# Mutating a minibinder against a TetR family regulator

This site posed a mixed chemical problem: a binder had to cover nonpolar and aromatic side chains on the target's helices while also accommodating nearby aspartates and arginines, which are costly to bury without a partner. The target was a TetR family transcriptional regulator from Actinomycetes, and the design was a 79-residue minibinder.

Target sequence: MTEVRLTRKGRATRDRIVATASELMFERGVAGTSTDDVRAAAGVSTSQIYHYFSDKRTLVLAVIAHQTEAVLTAQEPLLSTLDSLEALRAWRDFLVALQRGYDCRGGCPIGSLGSELADVDDEARQAVATGYTRWEGSIRAGLHAMRDRGDLRPDADPDRLALATLTALQGGLLLTQIRRDTAALEAALDSMIDHIESFAT

Starting binder: LSPLALEGIANANPEELQALIDILKAFIKEYNEAVAEIEEKGMSDEEGYYLLLNVVVKYMVKVEKEGMKIFIEQGKRAD

Modelled complex:
């Protein structure tokens, strides 16, 4: 009884700390957020936060994992079923609507963490890169499925198309955030979907 | 919705529940206005779908933000 309750309560406390850190770091950046800021905002003691996270770096790695899961699962089931032109357009419409729902603020949490941390923390860089590899892999799997069943010509290159699509998406998300306007995201995704369609049989 | 936001919503107290109800009321109002606009303007099925999608996603985001807020505050009270 006691061990099971402490494990569940301990996990709930850890989850609260990570969720709080994720929100603060999304708003203020990693450099602008101290471990003490997170402790105070999460409503935990110094010994509690130190119990779960020995330093800011371990907390940041947990934030990266949390944001990666949040970003990818928010796109399901669309992201795991990108296996038709219709599916790609639905995914595009959802992402544009999502940016509008956030008032074009915040950008991509994965992209923001990556741009801040890539040159200053190699372990954080690798964690962000793994998240991008997962995202790219879902796009690639859908495009492979399309080509395998003959919906795309054999000369379509799903690996290259998936990489280009993720790249266009990230550029579109960045400019949408900076310009407060979804036009860049729409143009980026529409251009890539049109390009993929040019391989349609 | 994220799992943590859903947990917050599932355990909402009456004040937290009222905030969620207010979001739902705003959603219903805006959704009905969008339906009326679709009919008034004679929008195509595709145009109408996109208009409604934007309303739905707007309020999904509001619920996600509120659910996460509730989750964090519930944890503070439980400690």
């Amino acid at each position: 009884m006691t061990e099971v309750r402490l494990t569940r309560k301990g996990r709930a406390t850890r989850d609260r700390i990570v969720a709080t850190a994720s929100e603060l770091m999304f708003e203020r950046g990693v450099a602008g957020t101290s471990t003490d800021d997170v402790r105070a905002a999460a409503g935990v003691s110094t010994s509690q936060i130190y119990h779960y996270f020995s330093d800011k770096r371990t907390l940041v790695l947990a934030v990266i994992a949390h944001q990666t899961e949040a970003v990818l699962t928010a796109q399901e089931p669309l992201l795991s079923t990108l296996d038709s032109l219709e599916a790609l357009r639905a995914w595009r419409d959802f992402l544009v609507a999502l940016q509008r729902g956030y008032d074009c603020r915040g950008g991509c949490p994965i992209g923001s963490l990556g741009s801040e941390l890539a040159d200053v923390d190699d372990e954080a860089r690798q964690a962000v890169a793994t998240g991008y590899t997962r995202w790219e892999g879902s796009i690639r799997a859908g495009l492979h499925a399309m080509r395998d069943r003959g919906d795309l010509r054999p000369d379509a290159d799903p690996d290259r198309l998936a990489l280009a699509t993720l790249t266009a998406l990230q550029g579109g998300l960045l400019l949408t955030q900076i310009r407060r306007d979804t036009a860049a995201l729409e143009a980026a995704l529409d251009s890539m979907i049109d390009h993929i369609e040019s391989f349609a049989t | 919705l994220s799992p943590l936001a859903l947990e917050g919503i599932a355990n909402a107290n009456p004040e937290e529940l009222q905030a969620l109800i207010d979001i739902l009321k705003a959603f219903i109002k805006e959704y009905n206005e969008a339906v009326a606009e679709i009919e008034e303007k004679g929008m195509s099925d595709e145009e109408g779908y996109y208009l409604l999608l934007n309303v739905v996603v707007k309020y999904m985001v509001k619920v996600e933000k509120e659910g996460m807020k509730i989750f964090i505050e519930q944890g503070k009270r439980a400690d």

All structures and binding outcomes here were predicted by computer, not measured.

The binder made most of its contacts through its third helix. Each round applied two mutations to the best design so far and was judged against it. Mutations were always in the binder, and were discarded unless described as kept.

## Round 1: valine 57 to phenylalanine, isoleucine 72 to valine

Val57 sat against the target's Phe94, Ala97 and Leu98, and Ile72 against its Arg16. The predicted effect on binding was strongly negative. No reliable binding pose emerged. A phenyl ring may have crowded the nonpolar patch, though shortening residue 72 could also have hurt.

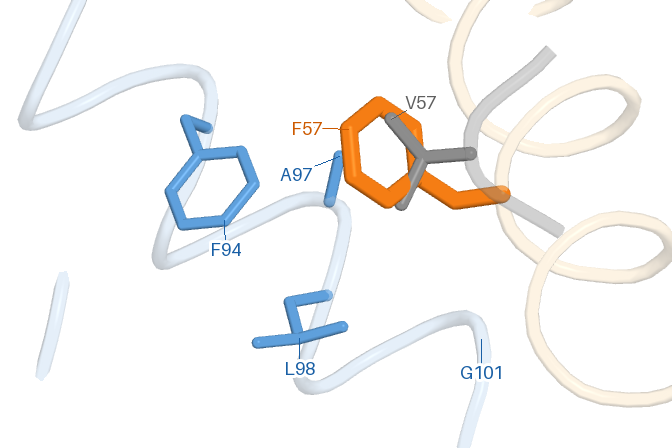
Valine 57 (old side chain, gray) to phenylalanine (new, orange), with target Phe94, Ala97, Leu98 and Gly101 in blue. Here and below, any dashes link polar atoms that lie close in one sampled model; the text goes by what most predictions agree on, which may be fewer bonds.

## Round 2: valine 61 to tyrosine, lysine 76 to isoleucine

Val61 touched the target's Gly101 and Tyr102, while Lys76 hydrogen-bonded to its Ala41 backbone and lay against Ala42 and Gly43. With these mutations, computed binding came out much weaker. The binder could not be placed confidently. Both added bulk at 61 and removal of the lysine's amine were plausible causes.

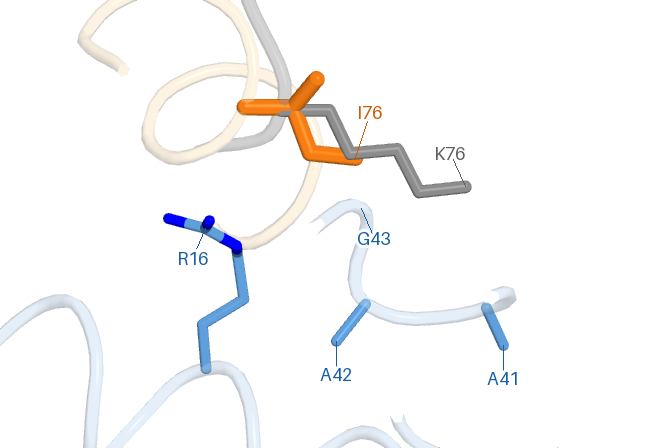
Lysine 76 to isoleucine, with target Arg16, Ala41, Ala42 and Gly43.

## Round 3: leucine 4 to lysine, lysine 76 to alanine

Leu4, in the first helix, rested on target Asp15, and Lys76 bonded to the backbone of target Ala41. Once both were changed, binding was expected to be poorer. Lys4 touched Asp15 without forming a salt bridge, and Ala76 only grazed target Arg16 and Ala42. The lost hydrogen bond probably contributed.

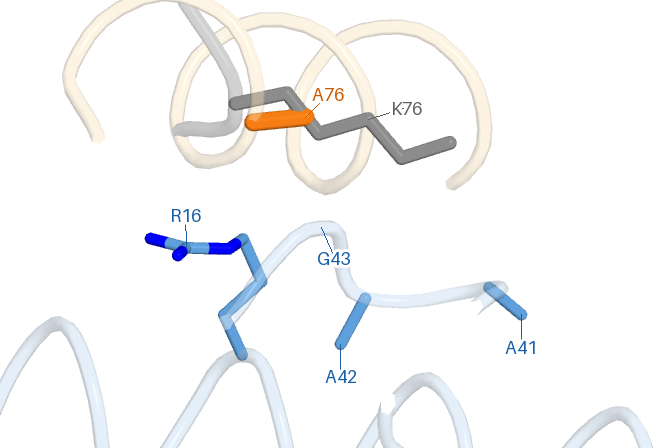
Lysine 76 to alanine, with target Arg16, Ala41, Ala42 and Gly43.

## Round 4: leucine 53 to methionine, lysine 58 to arginine

Leu53 lay against target Asp93 and Ala97, while Lys58 just brushed target Gly101. Predicted affinity for this variant fell sharply. Both changes were chemically conservative, and without a dependable pose, no contacts could explain the drop.

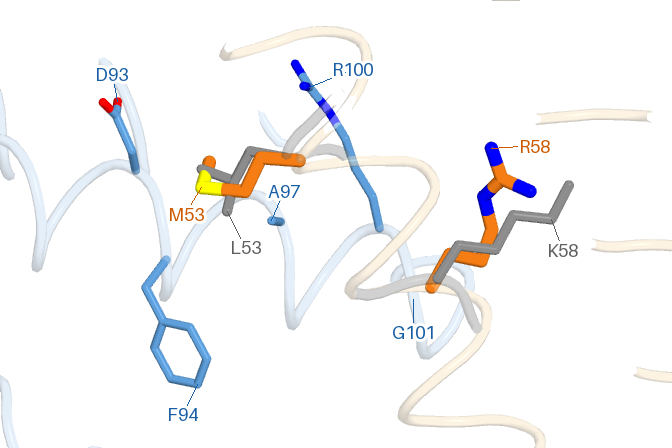
Leucine 53 to methionine and lysine 58 to arginine, with target Asp93, Phe94, Ala97, Arg100 and Gly101.

## Round 5: tyrosine 50 to arginine, valine 61 to isoleucine

Tyr50 touched and hydrogen-bonded to target Asp93, and Val61 met target Gly101 and Tyr102. For this pair, modelled binding went up, and both mutations were kept.

Arg50 formed a salt bridge with Asp93, despite the nearby positive charge of target Arg92. Ile61 retained the valine's contacts and also reached target Leu98. Charge pairing, fuller nonpolar packing from one extra carbon, or both could have produced the gain.

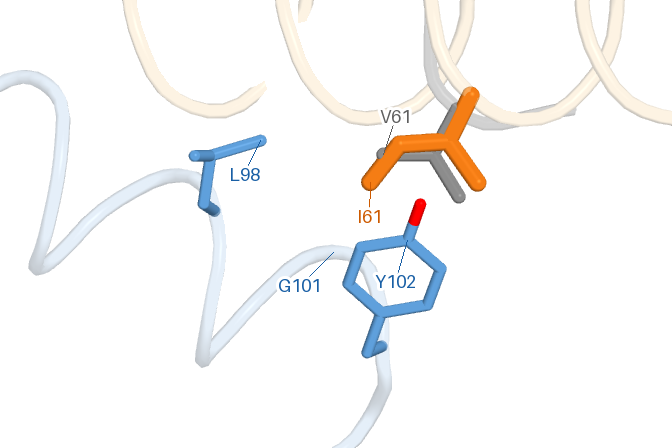
Valine 61 to isoleucine, with target Leu98, Gly101 and Tyr102.

## Round 6: lysine 65 to tryptophan, glycine 75 to glutamate

Lys65 only skimmed target Tyr102, and Gly75 made a backbone hydrogen bond to target Arg16. The computed effect on binding was heavily negative. The complex had no trustworthy arrangement, so crowding by either larger side chain remained a guess.

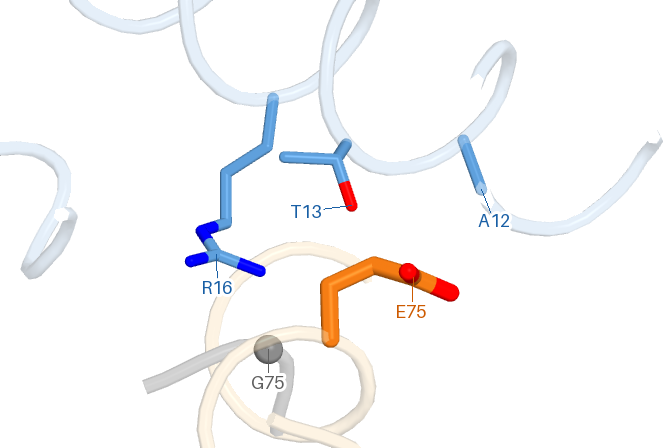
Glycine 75 to glutamate, with target Ala12, Thr13 and Arg16.

## Round 7: valine 57 to tyrosine, lysine 65 to valine

Val57 nestled against target Phe94, Ala97 and Leu98, while Lys65 hardly reached target Tyr102. With these mutations, predicted binding came out far weaker than for the best design so far. As in round 1, an aromatic residue at 57 coincided with an unresolved pose, suggesting limited room there.

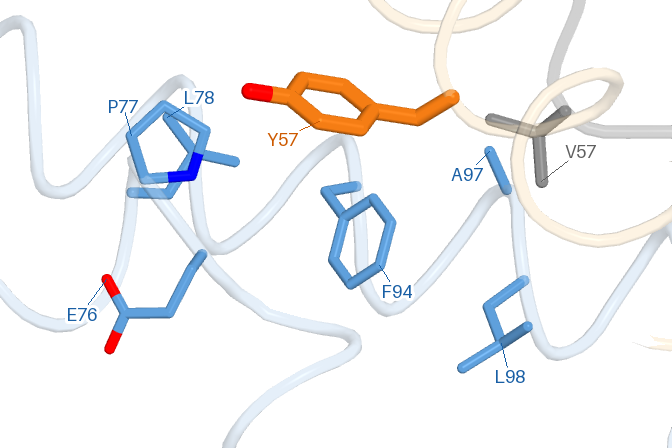
Valine 57 to tyrosine, with target residues including Leu78, Phe94, Ala97 and Leu98.

## Round 8: lysine 65 to phenylalanine, glycine 75 to glutamate

Lys65 made glancing contact with target Tyr102, and the Gly75 backbone bonded to target Arg16. With both replaced, binding was expected to be much poorer. Phe65 found no lasting partner, whereas Glu75 preserved the backbone bond and added packing and a salt bridge with Arg16. These attractive-looking contacts did not explain the loss.

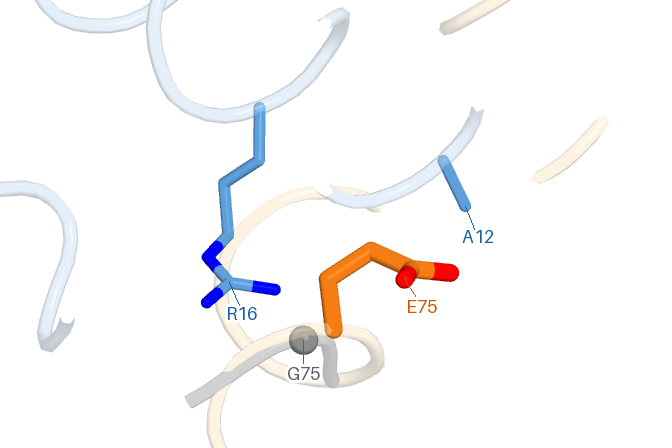
Glycine 75 to glutamate, with target Ala12 and Arg16.

## Round 9: glycine 75 to asparagine, lysine 76 to arginine

Gly75 bonded to the target's Arg16, and Lys76 engaged its Ala41, Ala42 and Gly43. Predicted affinity went down.

Asn75 added a hydrogen bond to Arg16 and leaned on it and target Ala12. Binder Phe71 also reached Ala12, and binder Ala78 gained a backbone bond to target Lys9. Arg76 retained the Ala41 bond but lost the packing against Ala42 and Gly43, which may have outweighed those gains.

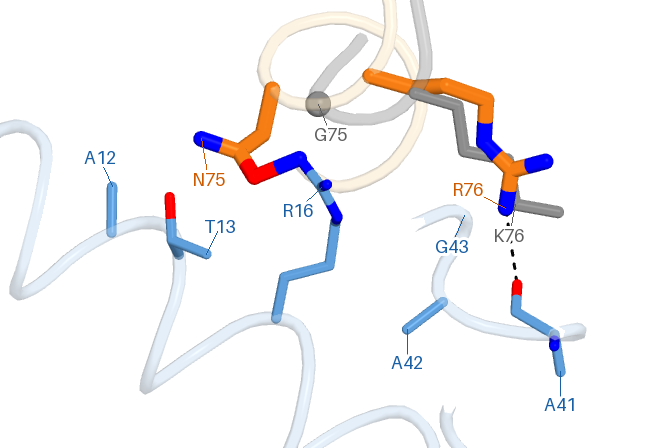
Glycine 75 to asparagine and lysine 76 to arginine, with target residues including Ala12, Arg16 and Ala41.

## Round 10: lysine 65 to tryptophan, aspartate 79 to asparagine

Lys65 grazed target Tyr102, and Asp79, at the binder's tail, formed a salt bridge with target Arg16. The modelled effect on binding was negative. Trp65 settled against Tyr102, but Asn79 switched to a hydrogen bond with the backbone of target Gly43, and binder Gly75 lost its bond to Arg16. A looser hold on that arginine was the likely cost.

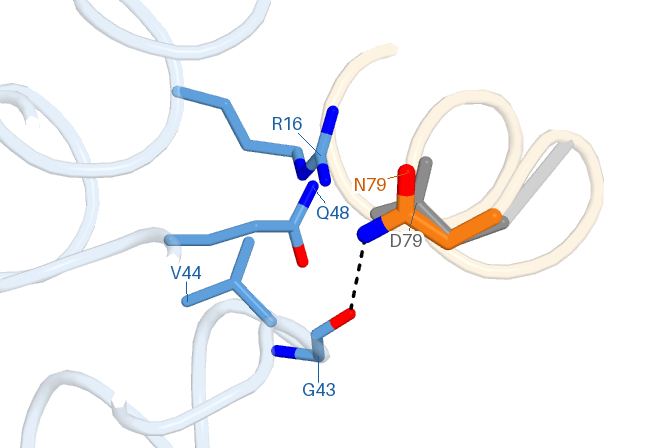
Aspartate 79 to asparagine, with target Arg16, Gly43, Val44 and Gln48.

## Round 11: lysine 65 to leucine, aspartate 79 to arginine

Lys65 lightly touched target Tyr102, while Asp79 paired with target Arg16. With these mutations, computed binding came out far weaker.

Leu65 met Tyr102, and Arg79 lay against target Gly43, close to the like charge of target Arg39. The salt bridge disappeared, as did the hydrogen bonds from binder Gly75 and Lys76, with the lysine's packing shifting from target Ala42 to Ala41. Charge reversal probably disturbed the whole tail.

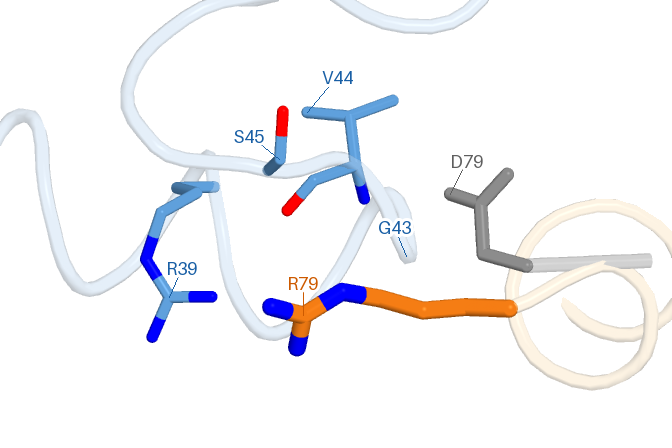
Aspartate 79 to arginine, with the old binder overlaid on the new pose beside target Arg39, Gly43, Val44 and Ser45.

## Round 12: tyrosine 59 to aspartate, isoleucine 70 to glutamine

Tyr59 and Ile70 sat in the third helix without consistently touching the target. Once both were changed, binding was expected to be better, and the pair was kept. Neither Asp59 nor Gln70 made a stable contact either, so the interface offered no explanation. More polar residues may have suited the binder's own surface or fold.

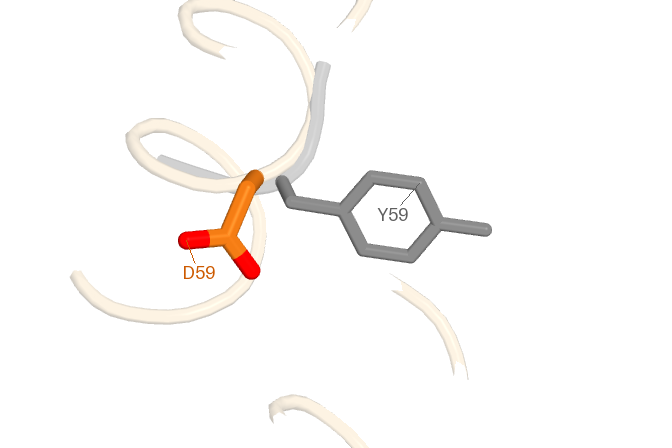
Tyrosine 59 to aspartate, with no target residue near enough to draw.

## Round 13: glycine 67 to leucine, isoleucine 72 to arginine

Gly67 had no regular partner on the target, and Ile72 leaned on target Arg16. Predicted affinity dropped steeply. Leu67 remained unengaged, while Arg72 still touched Arg16 and gained a salt bridge with target Glu23. The contacts did not account for the result, although leucine might have strained the binder internally.

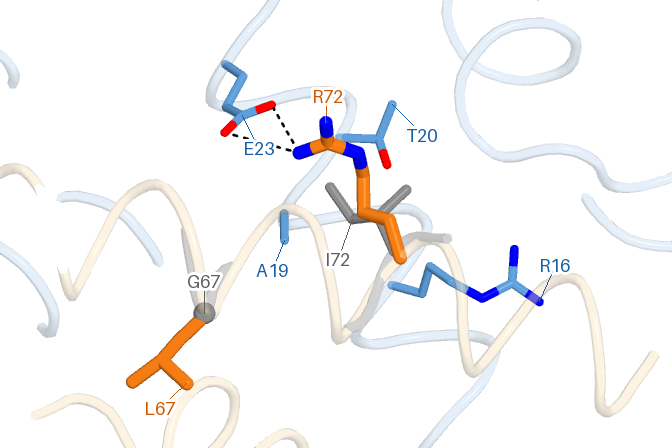
Glycine 67 to leucine and isoleucine 72 to arginine, with target Arg16, Ala19, Thr20 and Glu23.

## Round 14: leucine 4 to histidine, leucine 53 to arginine

Leu4 touched the target's Asp15, and Leu53 its Asp93 and Ala97. For this pair, modelled binding went down greatly. His4 added a hydrogen bond to Asp15 and Arg53 a salt bridge with Asp93, but binder Tyr49 and Arg50 lost their packing against Asp93. The second arginine may have competed for an already occupied partner.

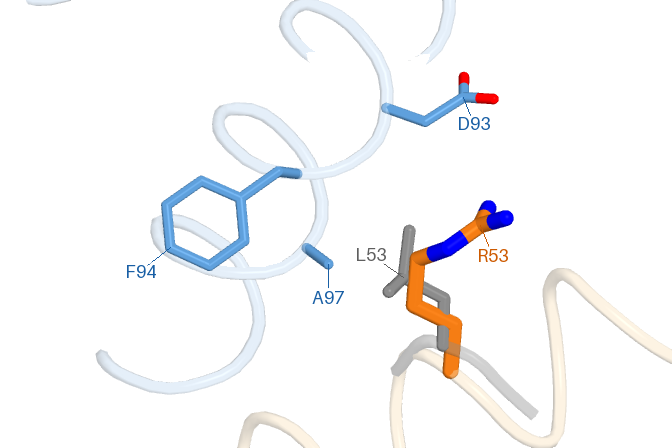
Leucine 53 to arginine, with target Asp93, Phe94 and Ala97.

## Round 15: isoleucine 61 to valine, aspartate 79 to leucine

Ile61 covered target Leu98, Gly101 and Tyr102, and Asp79 paired with target Arg16. The predicted effect on binding was negative. Val61 no longer reached Leu98, and Leu79 made no persistent contact. Either the lost packing or the lost salt bridge could have been responsible.

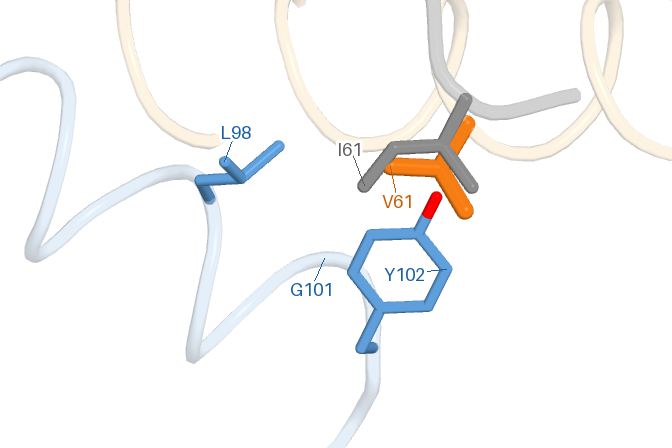
Isoleucine 61 to valine, with target Leu98, Gly101 and Tyr102.

## Round 16: arginine 50 to asparagine, lysine 65 to phenylalanine

Arg50 bridged to target Asp93, and Lys65 now rested against target Tyr102. With these mutations, computed binding came out weaker than for the best design so far. The shorter, neutral Asn50 scarcely reached Asp93, and Phe65 did not stay on Tyr102. Both losses plausibly mattered.

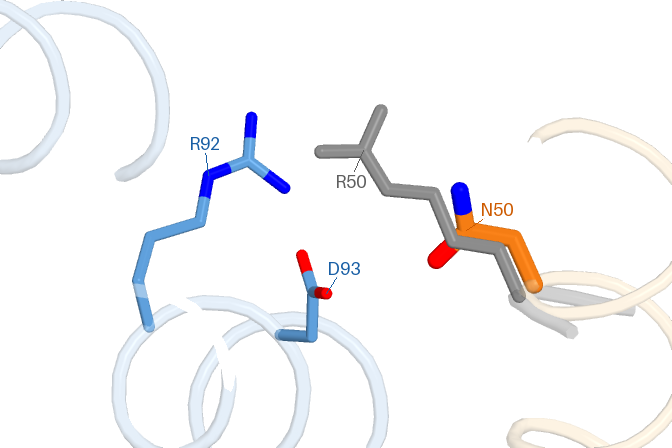
Arginine 50 to asparagine, with target Arg92 and Asp93.

## Round 17: arginine 50 to lysine, phenylalanine 71 to valine

Arg50 paired with target Asp93, while Phe71 lay across target Asp15 and Arg16. With both replaced, binding was expected to be poorer.

Lys50 stayed near target Arg92 but lost the salt bridge, suggesting that positive charge alone was insufficient. Val71 touched only Asp15, and binder Lys76 lost its hold on target Ala41 and Ala42. New contacts from binder Leu4 and Met68 to target Ala19, and from binder Lys58 to target Gly101, apparently did not compensate.

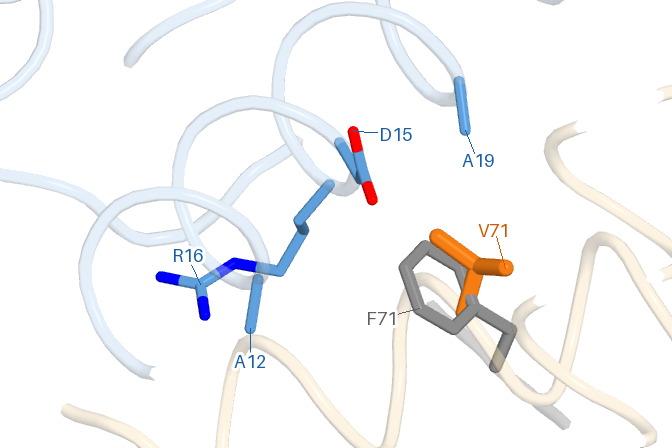
Phenylalanine 71 to valine, with target Ala12, Asp15, Arg16 and Ala19.

## Round 18: valine 57 to isoleucine, phenylalanine 71 to aspartate

Val57 contacted the target's Phe94, Ala97 and Leu98, and Phe71 its Asp15 and Arg16. Predicted affinity fell sharply. Ile57 had the same partners as valine, but Asp71 only brushed Arg16, and binder Gly75 lost its backbone bond. Replacing a broad ring with an acid near Asp15 probably hurt, though extra bulk at 57 could also have contributed.

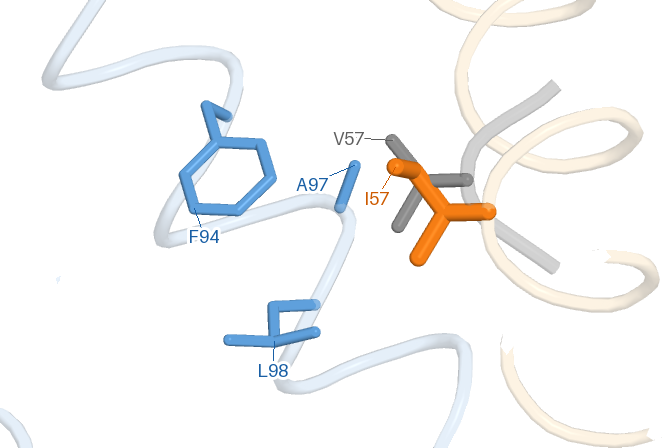
Valine 57 to isoleucine, with target Phe94, Ala97 and Leu98.

## The final design

The overall best came from round 12 and was predicted to bind far better than the start. It carried tyrosine 50 to arginine, tyrosine 59 to aspartate, valine 61 to isoleucine and isoleucine 70 to glutamine.

Final binder: LSPLALEGIANANPEELQALIDILKAFIKEYNEAVAEIEEKGMSDEEGYRLLLNVVVKDMIKVEKEGMKQFIEQGKRAD

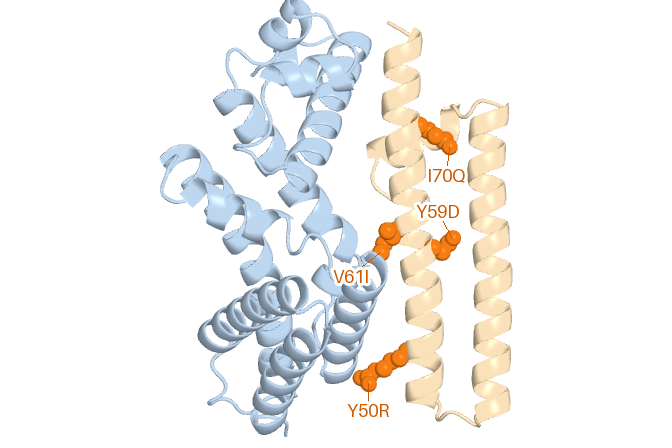
The final complex, with the target pale blue, the binder pale orange and side chains that differ from the start as orange spheres.

## What this target wanted from a binder

Because mutations came in pairs, preferences at single positions remained inferences. The predictions favored aliphatic side chains along the target's surface from Asp93 to Tyr102, supplied by binder Leu53, Val57 and Ile61. At the edges, binder Arg50 paired with target Asp93, supported by binder Tyr49, and binder Lys65 rested on target Tyr102.

Around target Asp15 and Arg16, they favored nonpolar cover from binder Leu4, Phe71 and Ile72, glycine at 75 with its backbone bond, and an acid at 79. Binder Lys76 secured the backbone of target Ala41. Away from the interface, the polar pair Asp59 and Gln70 was preferred in the binder.

The predictions argued against aromatic rings at binder position 57, a second arginine at 53, larger residues at 75, and replacing Phe71, Lys76 or Asp79. They also argued against trusting a new salt bridge alone, since variants that gained one at 53, 72 or 75 were all predicted to bind far more weakly.